Side-chain choices in a minibinder for the FDX-ACB domain

The binder covers a surface made mostly of beta strands, with a helix and a loop alongside, on the FDX-ACB domain of the phenylalanine--tRNA ligase beta subunit from Lactobacillus acidophilus. All structures and outcomes here are computed predictions, untested by experiment.

Target sequence: PKFPAIERDLSLLVDKEITNQEVENVIKSNAGKYLVDLKVIDVYEGSHIAIGKKSFAYNLTFLNRKDTLTDKVVNNAMDKIIAGLENDLDIKVR

Starting binder, 86 residues: MPDEDDVVVVLIDKKGKWRAAYVHDEGGNPLKSSAPDEEILKQAEKAIKLLVKDTGLDYKDVEIEVISKSPEIKEKIKKVFERLKQ

Folding the sequences together gives this model.
């Protein structure tokens, strides 16, 4: 592609029973058309995480093939993703 | 980005999508390459299992890469992965 991608990280604290697939589905449903890649970059369960919780970290890649993305457009997409996660899965974004 | 001294497990599916986890100590801090081998291998096994369980990967459909300054630890963790596959 002729235009630069924008990457963002997202760190989540979720109930242990929530699966990665459920989280990815909500992210993809709310990210809009410029999200081109979504990767898990860490998963952790352990005694320093709140009881009954686990931690996911994601890297999101946004790209517009027709023009340069701005931080404003990507920030808006991230806001929608976060709202979706909070509303649909009752997830606290860290 | 992982610190140079971190130990990270990366599972890569057939489409080239990767998923990663740091190897953590029992307290949730990333282990360093200088930690005892036994601890690193024990915690690496937990990290691999967690990635497979929580991300929907299947052992037979993935390859492993290990990020570590220690080639010996890389090989030992790859052997752990091979045992988990079978």
């Amino acid at each position: 592609p002729k235009f630069p991608a924008i990457e963002r990280d997202l760190s989540l604290l979720v109930d242990k029973e929530i699966t990665n697939q459920e989280v990815e589905n909500v992210i993809k449903s709310n990210a809009g058309k410029y999200l081109v890649d979504l990767k898990v970059i860490d998963v952790y369960e352990g005694s320093h995480i709140a009881i009954g919780k686990k931690s996911f970290a994601y890297n999101l890649t946004f790209l517009n093939r027709k023009d340069t993305l701005t931080d404003k457009v990507v920030n808006n997409a991230m806001d929608k993703i976060i709202a979706g996660l909070e509303n649909d899965l009752d997830i606290k974004v860290r | 980005m992982p610190d140079e001294d971190d130990v990270v497990v990366v599972l890569i599916d057939k489409k080239g999508k990767w998923r990663a986890a740091y190897v953590h100590d029992e307290g949730g801090n990333p282990l360093k390459s200088s930690a005892p081998d036994e601890e690193i291998l024990k915690q690496a096994e937990k990290a691999i299992k967690l990635l497979v369980k929580d991300t929907g990967l299947d052992y037979k459909d993935v390859e492993i890469e290990v990020i570590s300054k220690s080639p010996e630890i890389k090989e030992k963790i790859k052997k752990v992965f091979e045992r988990l596959k079978q």

The binder's second strand pairs with a target strand through backbone hydrogen bonds from binder Ala20 to target Val40 and Asp42. The following binder loop reaches target Tyr44, Ser47 and His48, and the binder's first helix lies across target Asn20, Val43, Lys54 and Phe56. Every mutation is made in the template, meaning the best binder so far.

Does p.Arg19Tyr gain or lose predicted affinity compared with the starting template?

Result: It gains affinity in the prediction and becomes the template. Both side chains rest against target Val40 from the second strand, and an aromatic ring may cover that valine better. Binder Trp18 also gains a backbone hydrogen bond to Val40, and binder Lys17 no longer sits near the like charge of target Lys28.

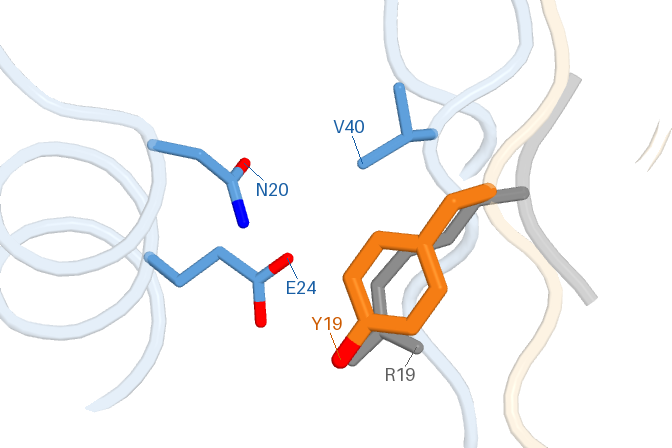
Binder p.Arg19Tyr, with the old side chain gray, the new one orange, and target Asn20, Glu24 and Val40 blue. In every panel, a dashed line is a polar contact in that particular model; the text follows the consensus of the predictions, so the two can differ.

Is p.Tyr22Phe a gain, a loss or neutral for predicted binding?

Result: Neutral, so the template stays. With either ring, this strand residue lies against target Asp42 and hydrogen bonds to it through the backbone. The tyrosine hydroxyl appears dispensable.

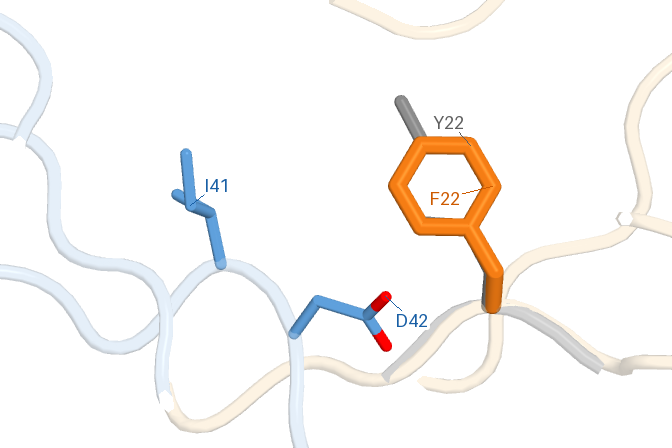
Binder p.Tyr22Phe beside target Ile41 and Asp42.

Is p.Tyr22Phe + p.Asp54Glu predicted to bind worse than the template?

Result: No, it is better, and both mutations carry forward. On the binder helix, Glu54 keeps the aspartate's contacts, including a salt bridge to target Lys54 and packing against target Val43 and Phe56. Binder Phe22 keeps its contacts too, while binder Lys17 and Trp18 lose hydrogen bonds. Since p.Tyr22Phe alone is neutral, the longer acid probably supplies the gain, although the contacts do not show how.

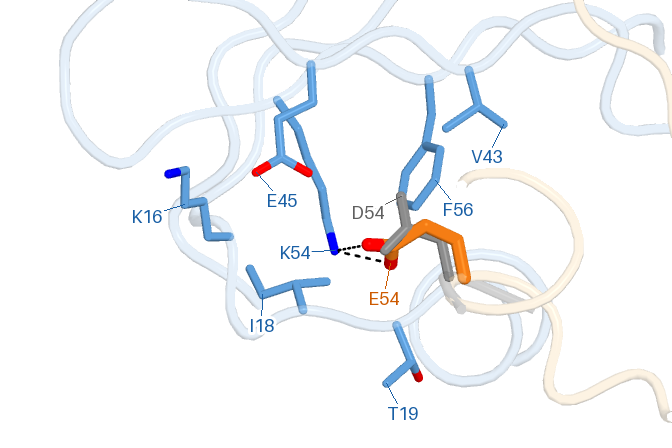
Binder p.Asp54Glu with target Val43, Glu45, Lys54 and Phe56.

Does p.Tyr19Arg + p.Glu54Arg raise or lower the expected affinity?

Result: It lowers it sharply, and the binder cannot be placed reliably. The pair removes the ring over target Val40 and puts a positive charge where an acid pairs with target Lys54. Repulsion is a plausible cause, since the starting binder docks with Arg19, but the charge reversal is not tested alone.

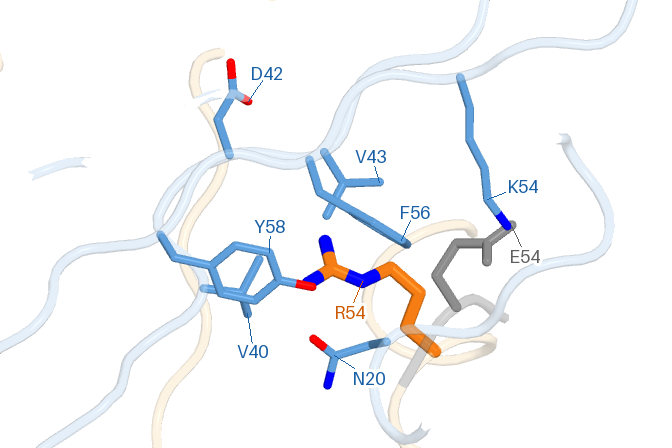
Binder p.Glu54Arg, overlaid on the template's pose, with target Val43, Lys54 and Phe56.

For modelled binding, does p.Lys17Gln count as gain, loss or neutral?

Result: Neutral, and the template keeps lysine. This strand position trades a salt bridge with target Glu24 for hydrogen bonds to target Lys39 and the Leu38 backbone, while binder Glu54 loses contact with target Asn20 and Val43. The changes seem to balance.

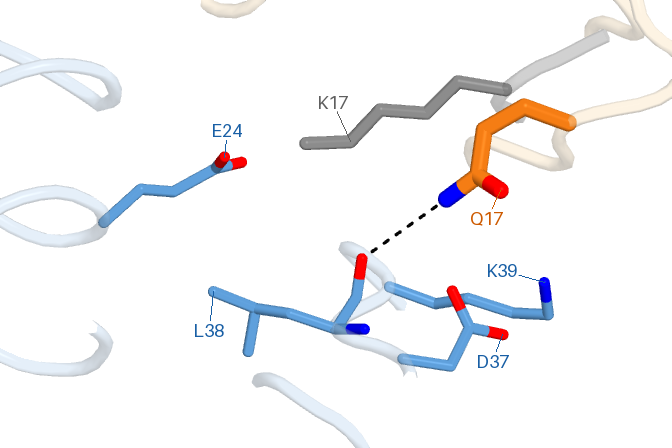
Binder p.Lys17Gln near target Glu24, Leu38 and Lys39.

Is p.Ala21Trp expected to bind worse than the template?

Result: Yes, far worse, with no dependable docking position. Binder Ala21 sits on the pairing strand and only grazes target Ile41, Asp42 and Val43. Light contact need not mean spare room, and a rigid indole may push the strands apart.

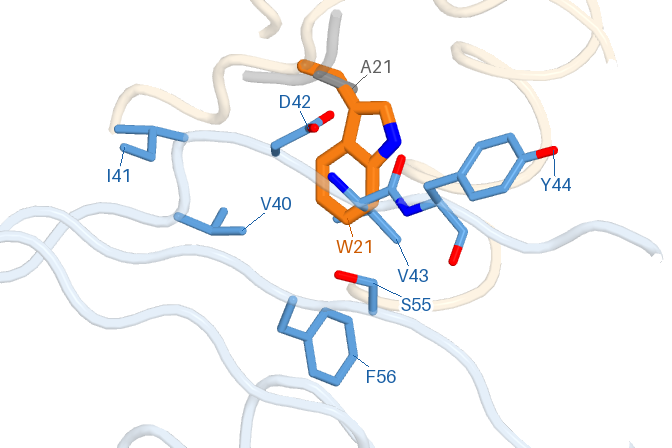
Binder p.Ala21Trp, overlaid on the template's pose, with target Ile41, Asp42 and Val43.

Does p.Ala21Arg gain or lose computed affinity?

Result: It loses a great deal, and the arrangement of the complex becomes uncertain. Although target Asp42 is nearby, replacing the small methyl group with arginine probably buries a charge beside nonpolar target Val43.

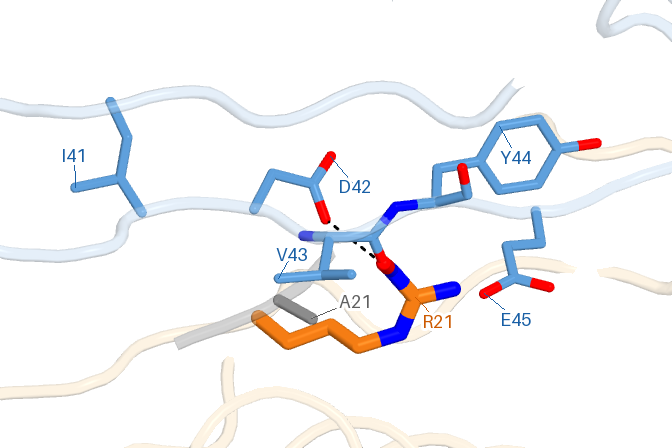
Binder p.Ala21Arg with target Ile41 through Glu45.

Is the predicted effect of p.Ala21Met on binding a gain, a loss or neutral?

Result: Neutral, so alanine stays. Methionine makes fuller contact with target Val43, and binder Lys17 and Trp18 regain hydrogen bonds, but binder Gly28 and Leu50 lose touch with target Tyr44. A larger residue can fit here, apparently if it is flexible and uncharged.

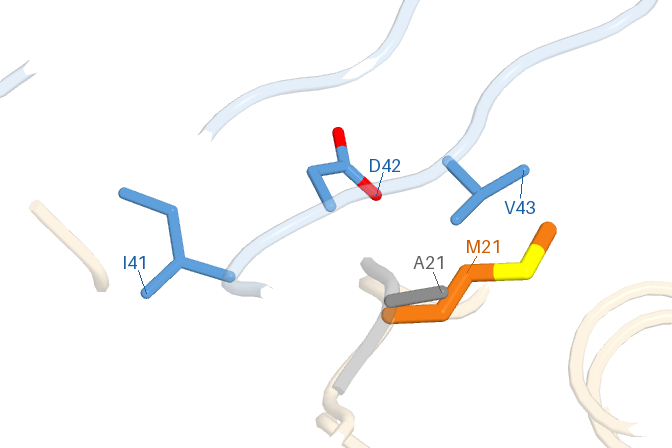
Binder p.Ala21Met beside target Ile41, Asp42 and Val43.

Is modelled binding worse with p.Phe22Trp?

Result: Yes, it is worse. Tryptophan preserves the contacts with target Asp42, and binder Glu26 gains a backbone hydrogen bond to target Ser47. However, binder Lys17 loses its salt bridge to target Glu24, and binder Tyr19 leaves target Val40. The larger ring may disturb how the rest of the strand sits.

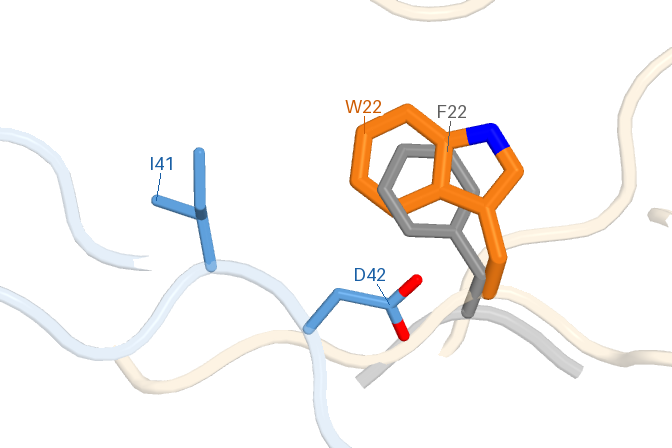
Binder p.Phe22Trp next to target Ile41 and Asp42.

Does predicted affinity rise or fall with p.Glu26Thr + p.Leu51Tyr?

Result: It falls steeply, and no trustworthy complex emerges. In the template, loop residue Glu26 only brushes target Tyr44, Ser47 and His48, and helix residue Leu51 just reaches target Val43. Tyrosine might crowd that valine, or threonine might alter the loop, but the effects cannot be separated.

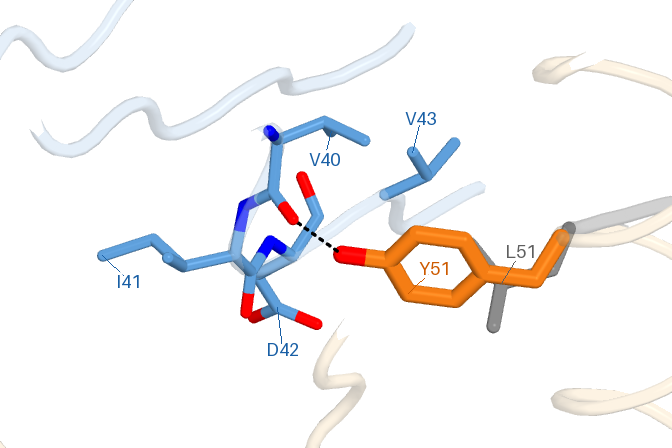
Binder p.Leu51Tyr with target Val40 through Val43.

Which label fits the computed binding of p.Ala20Lys: gain, loss or neutral?

Result: Loss, and a large one. Lysine retains alanine's backbone hydrogen bonds to target Val40 and Asp42 and its packing against target Ile41, so the contacts do not explain the drop. Holding a charge beside the nonpolar isoleucine may be costly.

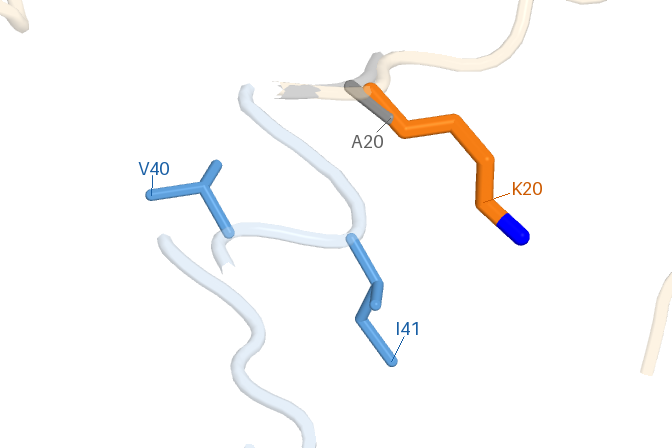
Binder p.Ala20Lys beside target Val40 and Ile41.

Is p.Phe22Arg + p.His24Ile predicted to be a worse binder than the template?

Result: Yes, much worse, and its placement is unreliable. The binder gives up both the ring lying against target Asp42 and the loop histidine that hydrogen bonds to that acid and touches target Tyr44. Isoleucine's side chain cannot make such a bond, but either mutation could be responsible.

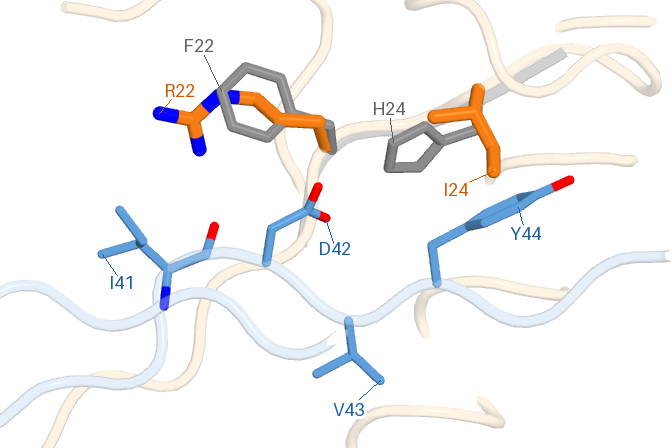
Binder p.Phe22Arg + p.His24Ile, overlaid on the template's pose, with target Ile41 through Tyr44.

Does p.Ala20Leu + p.Glu54Lys gain or lose modelled affinity?

Result: It loses heavily, with no well-defined binding mode. Leucine may crowd the strand pairing at target Ile41, while the new lysine replaces the salt bridge to target Lys54 with a likely repulsion. Neither mutation is tested alone.

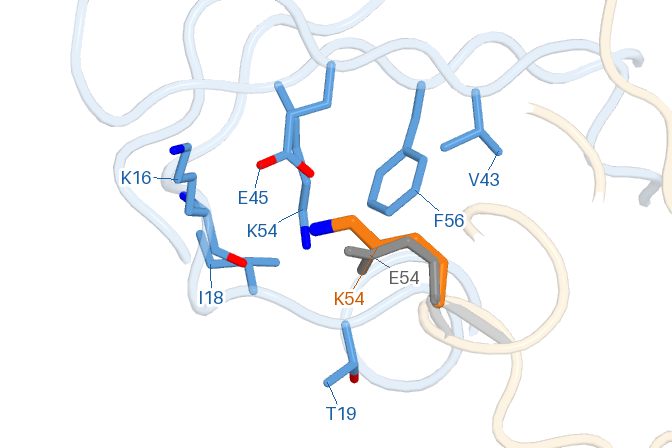
Binder p.Glu54Lys, overlaid on the template's pose, with target Glu45, Lys54 and Phe56.

Is p.Thr55Asn a gain, a loss or neutral for expected binding?

Result: Loss. This helix position stays against target Asn20 and adds a hydrogen bond to it, and binder Lys17 adds one to the target Leu38 backbone. These contacts leave the loss unexplained, though a new hydrogen bond does not always repay the cost of stripping water from polar groups.

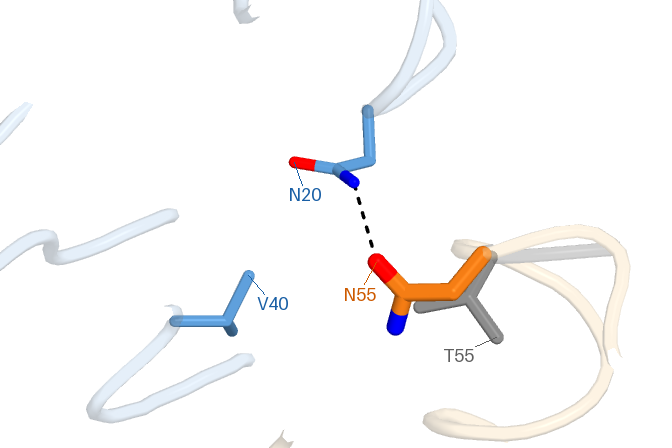
Binder p.Thr55Asn near target Asn20 and Val40.

Does p.Leu50Arg make predicted binding worse?

Result: Yes, far worse. From the binder helix, leucine nestles against target Val43, Tyr44 and Glu45, whereas arginine hardly reaches them. Binder Glu54 also loses contact with Val43. Nonpolar packing seems to matter more here than a possible attraction to target Glu45.

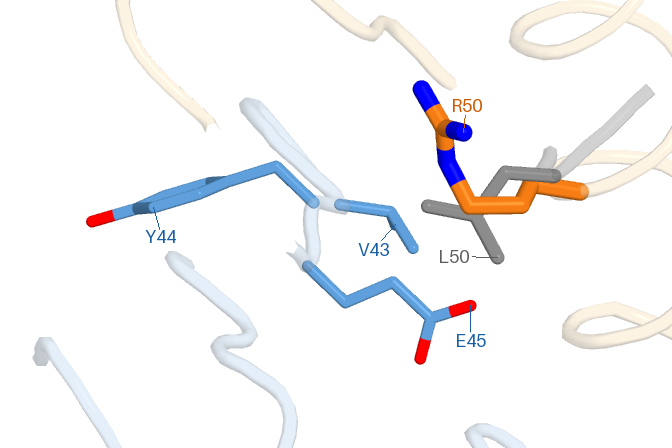
Binder p.Leu50Arg with target Val43, Tyr44 and Glu45.

Does p.Ala21Tyr + p.Leu50His raise or lower computed affinity?

Result: It lowers it greatly, leaving the binder without a credible position. Both original residues lie by target Val43. A rigid ring on the strand and a more polar residue on the helix could each spoil that patch, and their shares are unknown.

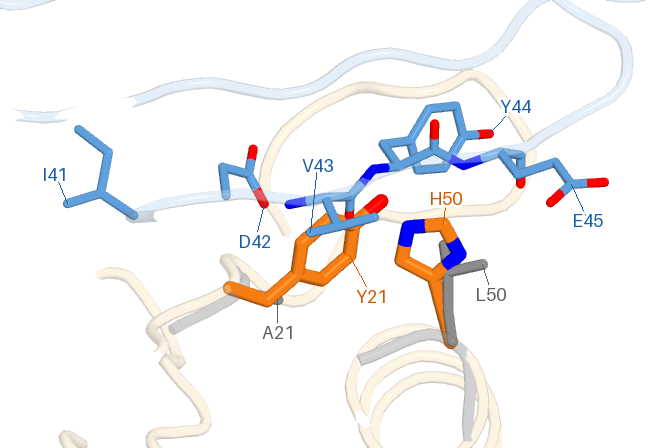
Binder p.Ala21Tyr + p.Leu50His, overlaid on the template's pose, with target Ile41 through Glu45.

For predicted binding, is p.Thr55Leu a gain, a loss or neutral?

Result: Neutral, and threonine stays. Leucine keeps the contact with target Asn20 and extends to target Val40, while binder Trp18 meets target Ile41. Binder Glu54 loses its backbone hydrogen bond to Asn20, which may offset the extra packing.

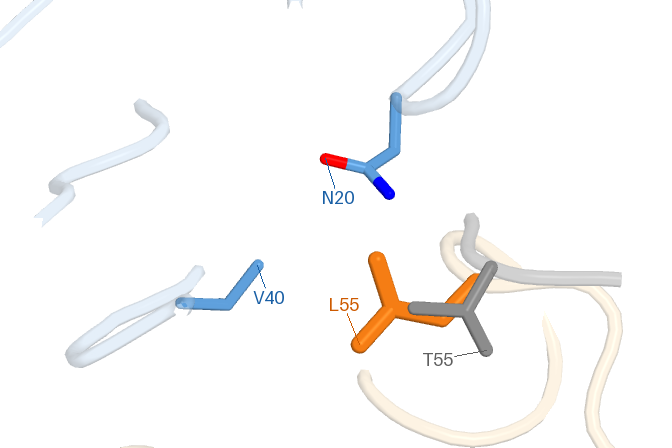
Binder p.Thr55Leu beside target Asn20 and Val40.

Is p.Gly27Arg worse than the template in modelled binding?

Result: Yes, by a wide margin. The loop glycine skims target Tyr44 and His48. With arginine the binder shifts, and the new side chain makes only glancing contact with target Arg94. Hydrogen bonds from binder His24 to target Asp42 and from binder Glu54 to target Asn20 disappear. The loop may need glycine's small size or backbone freedom.

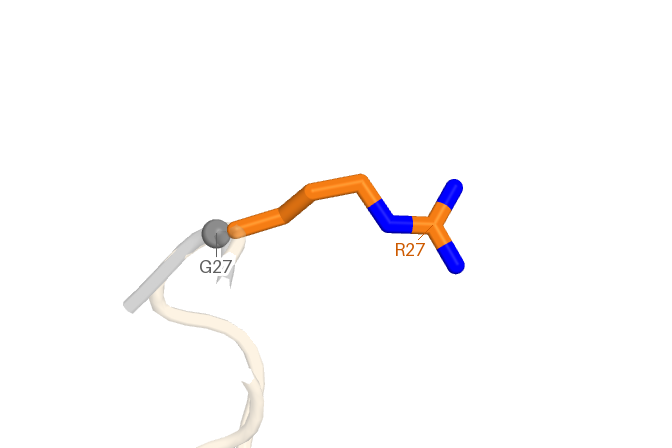
Binder p.Gly27Arg, with the template overlaid on the variant's pose and no target residue near enough to draw.

Does p.His24Arg gain or lose predicted affinity?

Result: It gains, and this variant becomes the template. The loop position stays against target Tyr44, while its hydrogen bond to target Asp42 becomes a salt bridge. Arginine's reach and steady positive charge probably suit that acid. Elsewhere in the binder, Lys17 and Trp18 regain hydrogen bonds to the target backbone, while Gly28 and Glu54 lose theirs to target Tyr44 and Asn20.

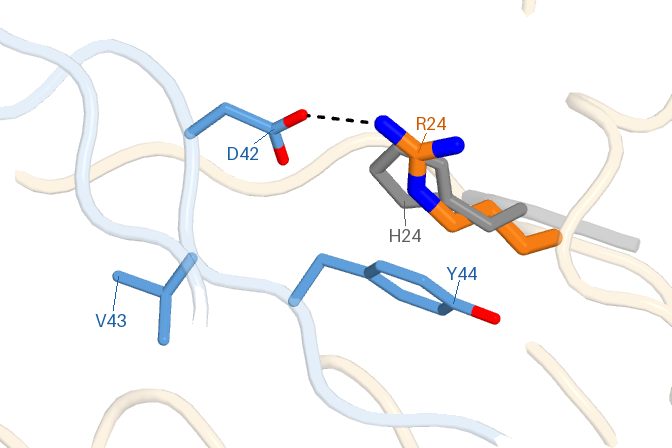
Binder p.His24Arg with target Asp42, Val43 and Tyr44.

The best design overall is p.Arg19Tyr + p.Tyr22Phe + p.His24Arg + p.Asp54Glu. It is predicted to bind far better than the starting binder, and its interface is modelled with confidence.

Final sequence: MPDEDDVVVVLIDKKGKWYAAFVRDEGGNPLKSSAPDEEILKQAEKAIKLLVKETGLDYKDVEIEVISKSPEIKEKIKKVFERLKQ

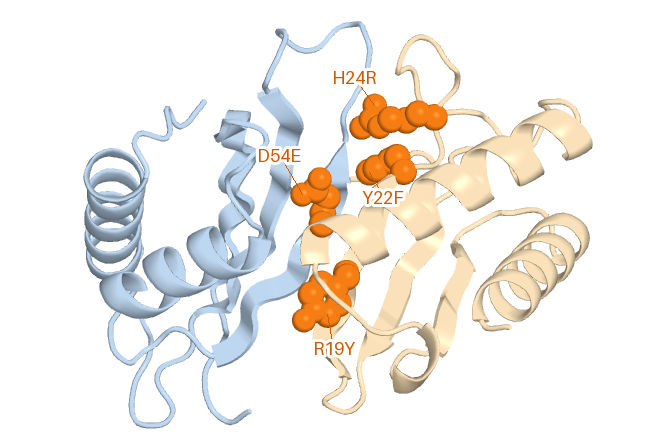
The whole final complex, with the target pale blue, the binder pale orange and side chains that differ from the start as orange spheres.

The predictions favor a binder strand paired with the target backbone at Val40 and Asp42. Along that strand they prefer tyrosine at 19 over target Val40, alanine at 20, alanine or methionine at 21, and phenylalanine or tyrosine at 22. In the binder loop they favor arginine at 24 for target Asp42 and glycine at 27. On the binder helix they favor leucines at 50 and 51 around target Val43, glutamate at 54 for target Lys54, and threonine or leucine at 55.

They argue against lysine at binder position 20, tryptophan or arginine at 21, tryptophan at 22, arginine at 27 or 50, and asparagine at 55. A positive charge at 54 also looks unfavorable, though it appears only in paired mutations. The preferred pattern is a snug, nonpolar center around target Ile41 and Val43, with complementary charges facing target Asp42 and Lys54.